A binder for this site has to satisfy two kinds of chemistry side by side. The target, a DUF397 domain-containing protein from Actinomycetes, offers hydrophobic side chains on a helix and on its C-terminal tail, but next to them lie carboxylates and backbone groups that are costly to bury without polar partners.

Target sequence: MATTAKYRPHARGWFTSSRSNNGNQCVEVRFDGDAVLIRDSKYRRNPANRPDEEPVITVTAREWTVFIDSLTERGPATSVLTVHTAEDGHIRLGHGATTLVYTPQEWAAFRAGAIVGEFDRIALPA

Starting binder, a 70-residue minibinder with two helices: SLEMVIAAAKLLPQSIEDYYEFRRHVRRHPHEYDPEEAEETLREMRRIIRRKIRVLRRLIREELERQRQQ

Computed backbone of the complex, before any changes:
Amino acid sequence: MATTAKYRPHARGWFTSSRSNNGNQCVEVRFDGDAVLIRDSKYRRNPANRPDEEPVITVTAREWTVFIDSLTERGPATSVLTVHTAEDGHIRLGHGATTLVYTPQEWAAFRAGAIVGEFDRIALPA
Amino acid sequence: SLEMVIAAAKLLPQSIEDYYEFRRHVRRHPHEYDPEEAEETLREMRRIIRRKIRVLRRLIREELERQRQQ
């Protein structure tokens, strides 16, 4: 019999778009039950950063789906996740008081993955 | 790009398979699920499949246009 575990083959860890370079500069995503977590791989590259202070955005699977749809369908953003392109081209991904900052290259890889469906998550009863 | 067409074409069947597998599982185990939540989940899975079909069609159209200009 199929179980809900089949719908989460990568639930054990963080993953990135298949178009990201080597995992050093990328949008990292983790599916964890009904939650979707997002972080910045660059944070851990700086040894002065404290691991227990790493910024992590957490949203529900349904909020994530709305966000992914807005990226792929080019509709108005109605997600709790906000995206602003700064003057220097860097992308600020915001949720509440948390902001993650990505280079254009990191964001382009993530967006391409989202468009083809690499980041689709459905909330299933566990 | 052709690479994106191929990626989208690989991911769409996986979503379709996931939908039918979950629907079959719910039908065989009706007391394990809140019926309203299960129906909502199935509806969301169908919506995602429809979106992936629209995306794949768009990517194919864009690639054919690119090849026509070569």

No experiments were involved, so all structures and binding effects here are computational predictions. Each mutant was built on, and compared with, the best binder so far, which I call the template.

## Mutant 1: position 47

The edit was R to Y at position 47, in helix 2, where the arginine had formed a salt bridge with target D69. Predicted binding was improved, and this became the template. The tyrosine hydrogen-bonded to D69 and lay against both it and target T65, probably adding buried surface while still satisfying the carboxylate. Binder R51 and L59 also gained contacts with target I68 and I115, respectively.

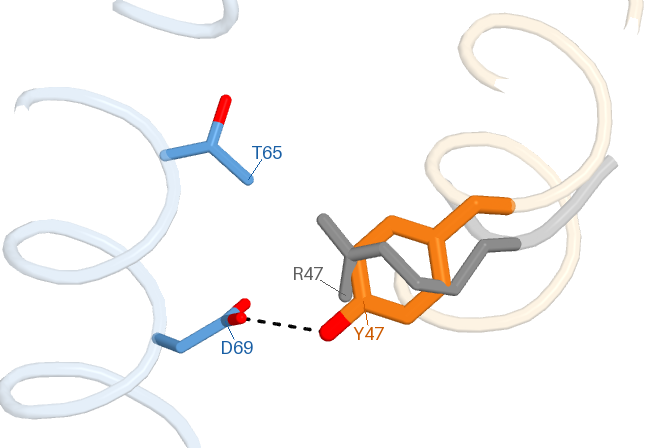
R to Y at position 47, with the old side chain gray, the new one orange, and target T65 and D69 blue. Here and below, any dashes link polar atoms that lie close in one sampled model; the text follows the consensus of the predictions, so the two can differ.

## Mutant 2: position 21

In helix 1, E to W at position 21 replaced a glutamate that only grazed target Y7. Predicted binding was essentially unchanged, so the template stayed. The tryptophan rested on target K6 and Y7, and binder D18 paired with target R8, but these extra contacts brought no evident benefit.

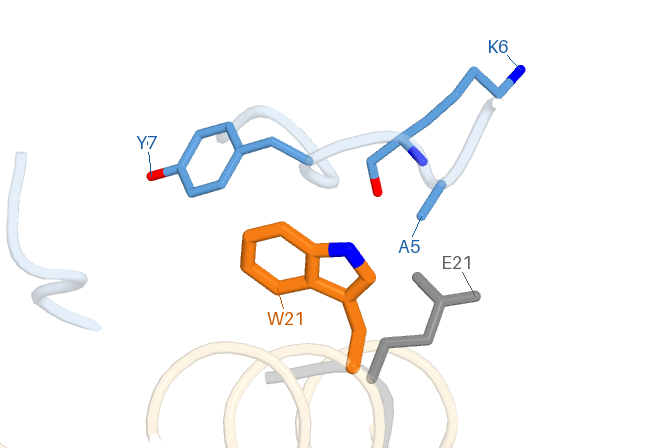
E to W at position 21, beside target A5, K6 and Y7.

## Mutant 3: positions 18, 22 and 59

This mutant combined D to S at position 18, F to H at position 22 and L to V at position 59. D18 had lacked a regular partner, F22 had touched target P125, and L59 target I115. The modelled interface deteriorated severely, and the binder could not be placed reliably. Weaker hydrophobic packing is plausible, though no single edit can be blamed.

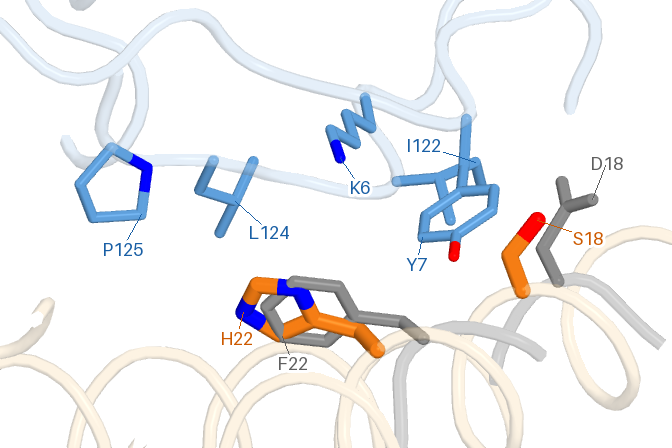
F to H at position 22 and D to S at position 18, with target K6, Y7, I122, L124 and P125.

## Mutant 4: position 33

In the binder's loop, Y to P at position 33 removed a ring that had leaned on target P125. The mutant was predicted to bind about as well and was not kept. Proline made no lasting contact, suggesting that the tyrosine's contribution was small.

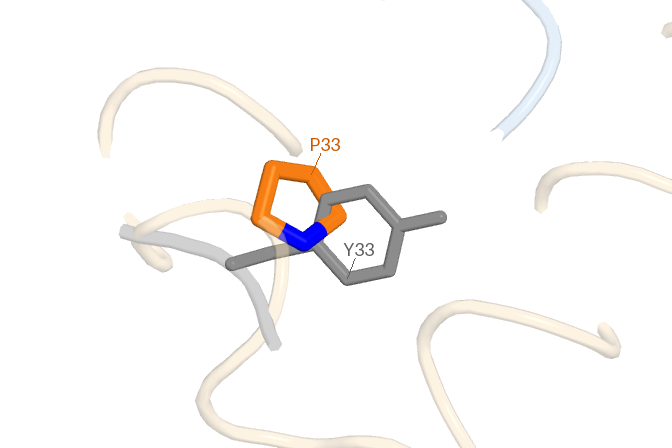
Y to P at position 33, with the old binder laid onto the new pose.

## Mutant 5: position 58

R to S at position 58 replaced a helix 2 arginine that had hydrogen-bonded to the backbone of target T72. Predicted binding was greatly reduced, and no dependable arrangement of the complex emerged. Serine was probably too short to reach that backbone.

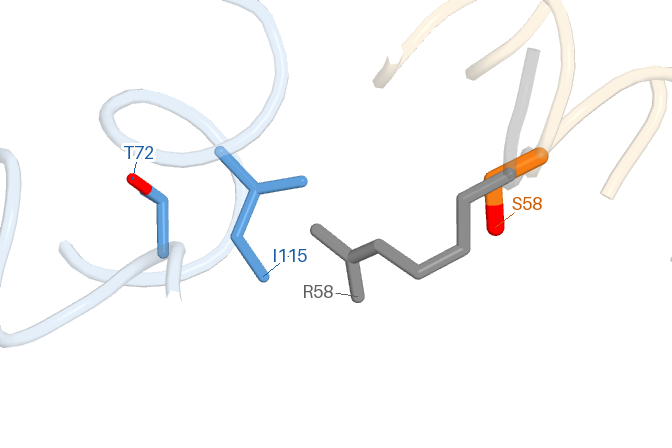
R to S at position 58, with target T72 and I115.

## Mutant 6: position 47

Y to F at position 47 removed the hydroxyl from the tyrosine that lay against target T65 and hydrogen-bonded to D69. This mutant was inferior by the score. Phenylalanine still touched D69 but lost the hydrogen bond and the T65 contact, so the tyrosine's advantage seemed to depend on its polar tip.

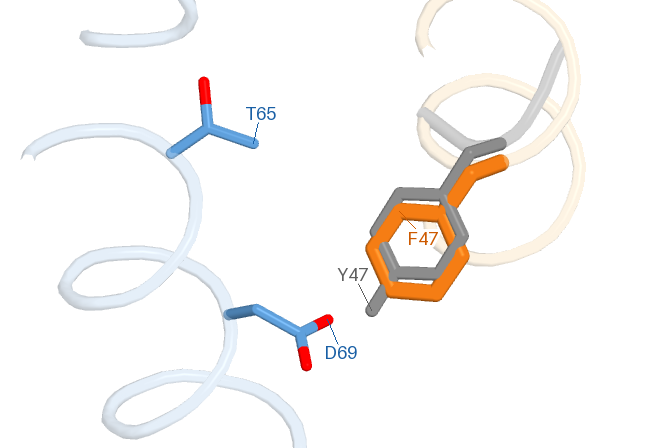
Y to F at position 47, beside target T65 and D69.

## Mutant 7: position 48

I to R at position 48 put a charge where isoleucine had packed against target D120 and I122. Predicted binding stayed about level, and the template was retained. The arginine kept the I122 contact and formed a salt bridge with target D69, while binder R51 gained polar contacts with target T72 and E73. However, binder Y47 lost its hydrogen bond to D69, and binder M4 and A7 came off target V116. The gains and losses may have cancelled.

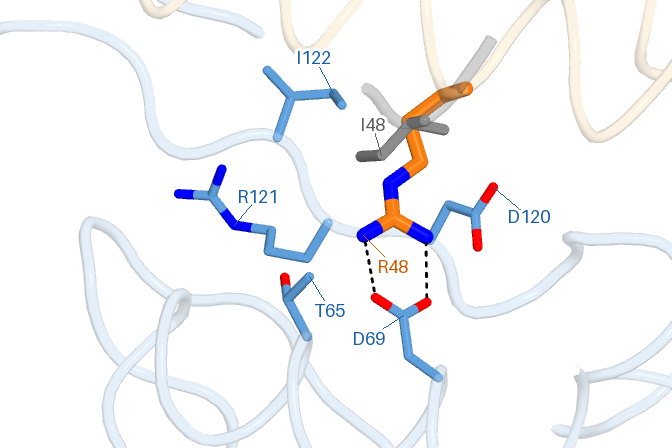
I to R at position 48, among target T65, D69, D120, R121 and I122.

## Mutant 8: position 4

M to Q at position 4 changed the helix 1 methionine that had covered target A112, I115 and V116. The mutant was predicted to bind worse. Glutamine reached only V116, and the binder shifted, its F22 and Y33 leaving target P125 while its E44 paired with target R121. An amide probably suited this nonpolar patch less well than a thioether.

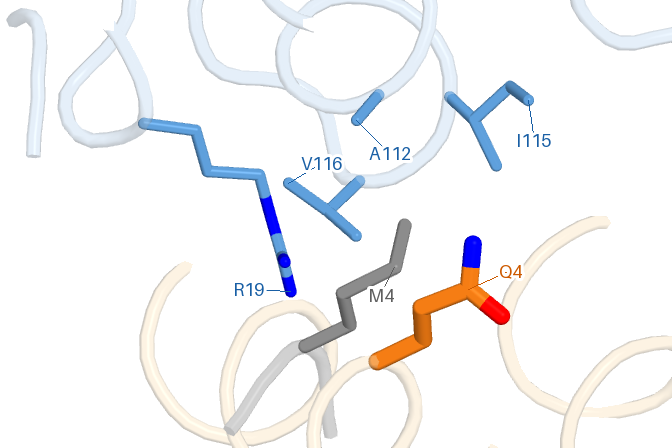
M to Q at position 4, with target R19, A112, I115 and V116.

## Mutant 9: position 58

R to H at position 58 put an imidazole in place of the arginine bonded to the backbone of target T72. The modelled interface deteriorated sharply. Histidine found no stable partner, binder R51 lost its packing against target I68 and D69, and binder K52 lost its packing against target D120. Together with the serine result, this suggested that arginine's long reach anchored this part of helix 2.

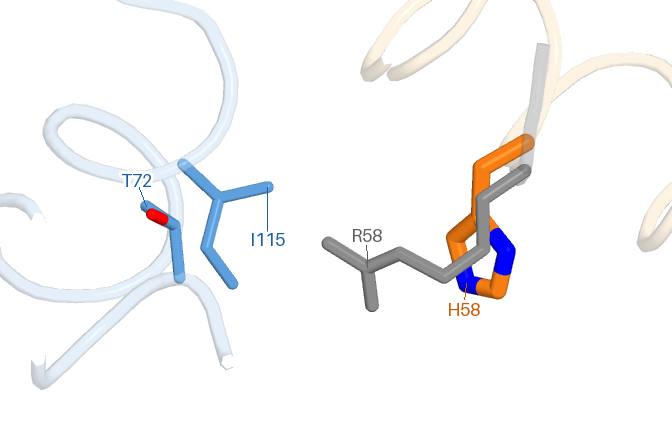
R to H at position 58, with target T72 and I115.

## Mutant 10: positions 4, 22 and 59

The edits were M to S at position 4, F to D at position 22 and L to V at position 59. On the target, the methionine had touched A112, I115 and V116, the phenylalanine P125, and the leucine I115. The mutant was far inferior by the score, and its placement was uncertain. Each edit removed nonpolar surface, a likely cause, but their effects could not be separated.

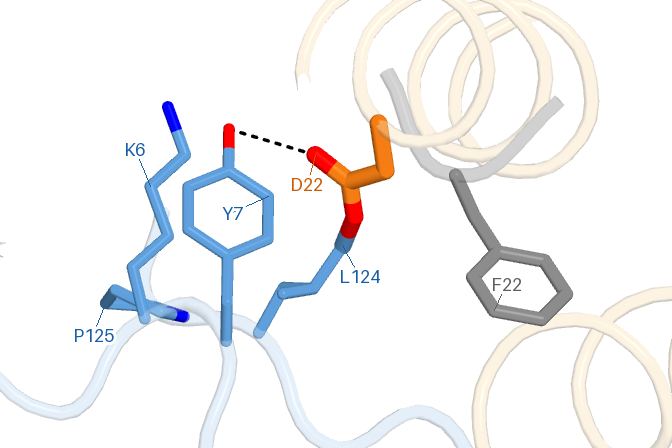
F to D at position 22, with target K6, Y7, L124 and P125.

## Mutant 11: positions 15, 18 and 52

S to A at position 15 and D to Q at position 18 came with K to R at position 52. Of the old residues, only the lysine had held a steady contact, lying against target G117 and forming a salt bridge with D120. The modelled interface improved, and all three edits entered the template.

R52 kept the lysine's contacts and added a hydrogen bond to the G117 backbone. Binder A15 had no consistent partner, and Q18 just brushed target I122. Binder R51 moved its packing from target I68 and D69 to T72, and binder L59 left target I115. The guanidinium's extra bond is an attractive explanation, but that edit was not tested alone.

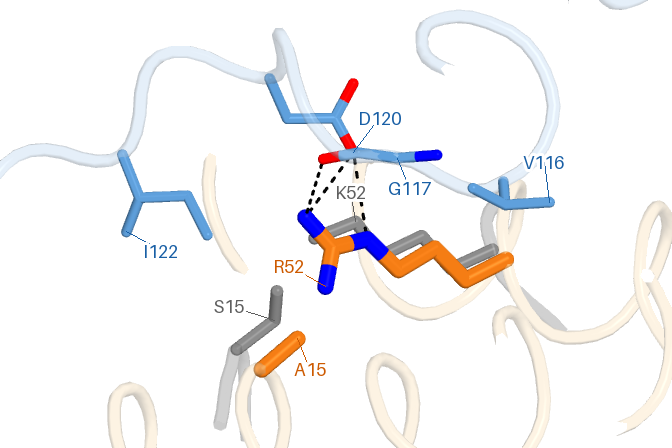
K to R at position 52 and S to A at position 15, with target V116, G117, D120 and I122.

## Mutant 12: position 52

R to L at position 52 replaced the new arginine, which had engaged both the backbone of target G117 and the carboxylate of D120. The mutant was predicted to bind far worse, with no trustworthy model of the complex. Leucine can make neither polar interaction and may have left the carboxylate poorly compensated.

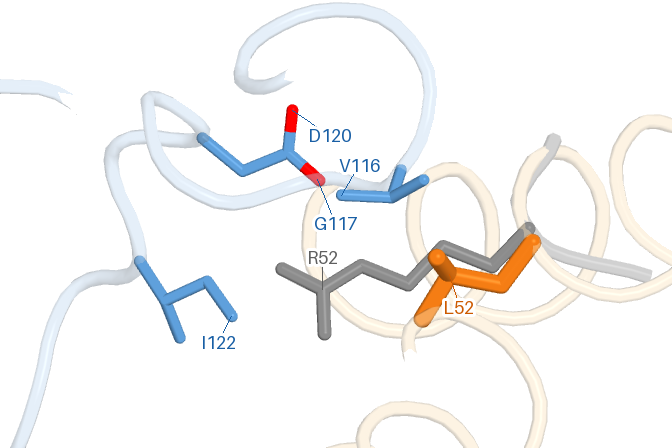
R to L at position 52, laid onto the template's pose, with target V116, G117, D120 and I122.

## Mutant 13: position 34

D to H at position 34 altered a loop residue with no persistent target contact. Predicted binding was about the same, and the edit was dropped. Histidine also stayed unengaged, as expected for a position outside the interface.

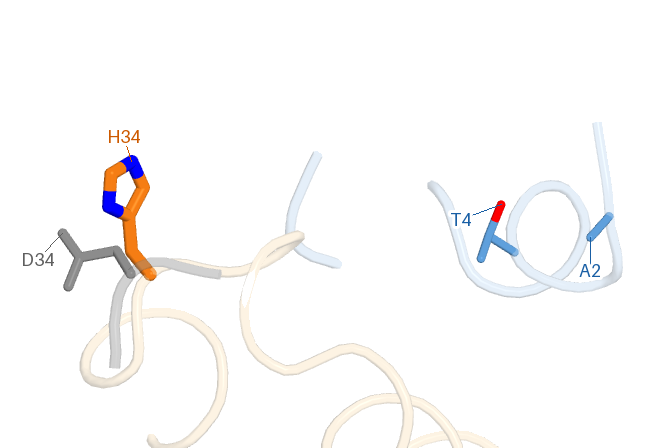
D to H at position 34, with target A2 and T4.

## Mutant 14: position 33

Y to L at position 33 replaced a tyrosine that, in this template, only skimmed target A2, Y7 and P125. The mutant was comparable by the score and was not adopted. Leucine settled against P125, apparently too peripheral a contact to matter.

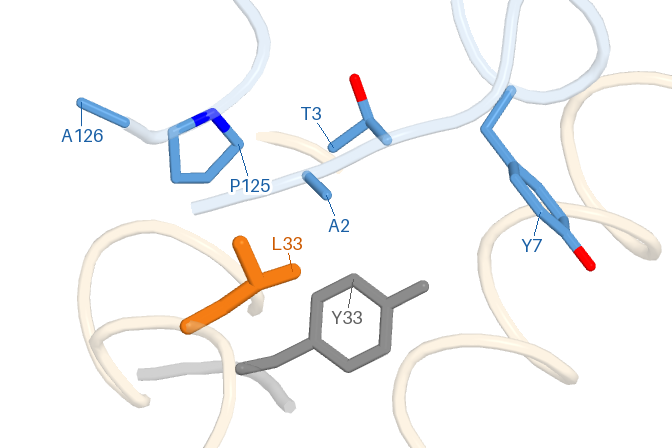
Y to L at position 33, with target A2, T3, Y7, P125 and A126.

## Mutant 15: position 33

Y to F at position 33 took the hydroxyl off the same lightly engaged tyrosine. Predicted binding was effectively unchanged, and the template stood. Phenylalanine also rested on target P125. With proline, leucine and phenylalanine all tolerated, little seemed to depend on this side chain.

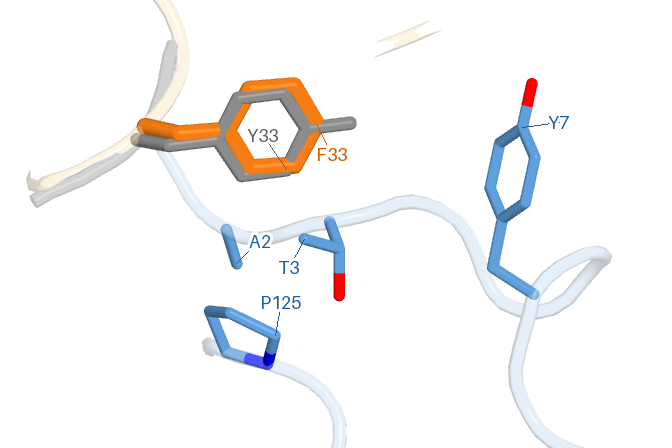
Y to F at position 33, with target A2, T3, Y7 and P125.

## Mutant 16: position 45

M to S at position 45 shortened a helix 2 side chain that had lain against target I122. Predicted binding was improved, making this the template. Serine hydrogen-bonded to the backbone of target A123, which binder F22 now touched too. Target T65 gained a hydrogen bond from binder E44 and packing from binder Y47. The small polar residue may have let the target's tail sit closer.

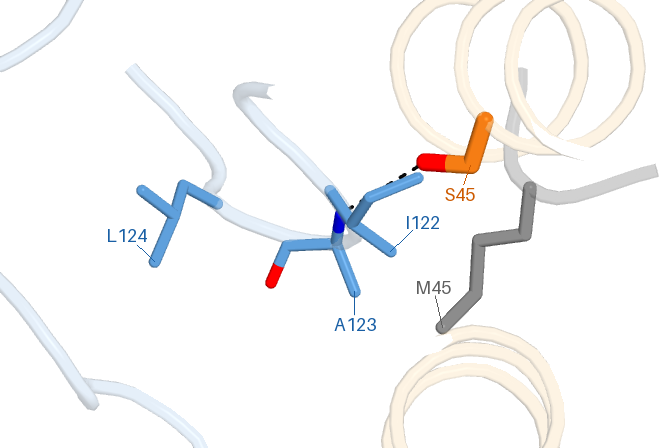
M to S at position 45, beside target I122, A123 and L124.

## Mutant 17: positions 11, 40 and 54

L to E at position 11 was combined with E to D at position 40 and R to E at position 54. L11 had packed against target V116, G117 and E118, E40 had no regular partner, and R54 had paired with target E73. Predicted binding was drastically reduced, and the binder had no well-defined position. The new glutamates may have been repelled by target E118 and E73, although neither was tested separately.

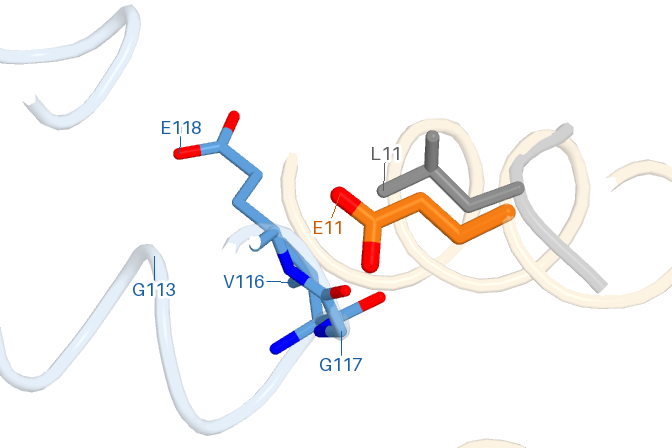
L to E at position 11, laid onto the template's pose, with target G113, V116, G117 and E118.

## What the target wants

The best design was mutant 16, carrying A15, Q18, S45, Y47 and R52. It was predicted to bind far better than the starting binder, and its interface was modelled with confidence.

Final sequence: SLEMVIAAAKLLPQAIEQYYEFRRHVRRHPHEYDPEEAEETLRESRYIIRRRIRVLRRLIREELERQRQQ

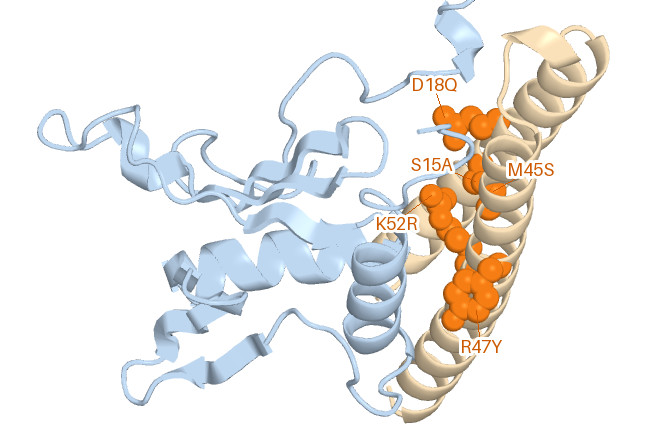
The final complex, with the target pale blue, the binder pale orange and the side chains that differ from the start as orange spheres.

On binder helix 1, the predictions favored a nonpolar face, with M4, A7, A8 and L11 around target V116, and F22 against target A123 and P125. Of these, only M4 was tested alone.

On helix 2, they favored long, basic hydrogen-bond donors: R58 for the backbone of target T72, and R52 for target G117 and D120. Binder R51 and R54 supplied further salt bridges to the target's acids. Position 47 did best with tyrosine, which both packed and bonded to target D69, and position 45 with a small hydroxyl side chain facing the backbone of the target's tail.

The predictions argued against shortening R58, making position 52 hydrophobic, removing the Y47 hydroxyl or making position 4 polar, and less directly against placing acids opposite the target's acids. The edits tried at binder positions 21, 33, 34 and 48 made little difference.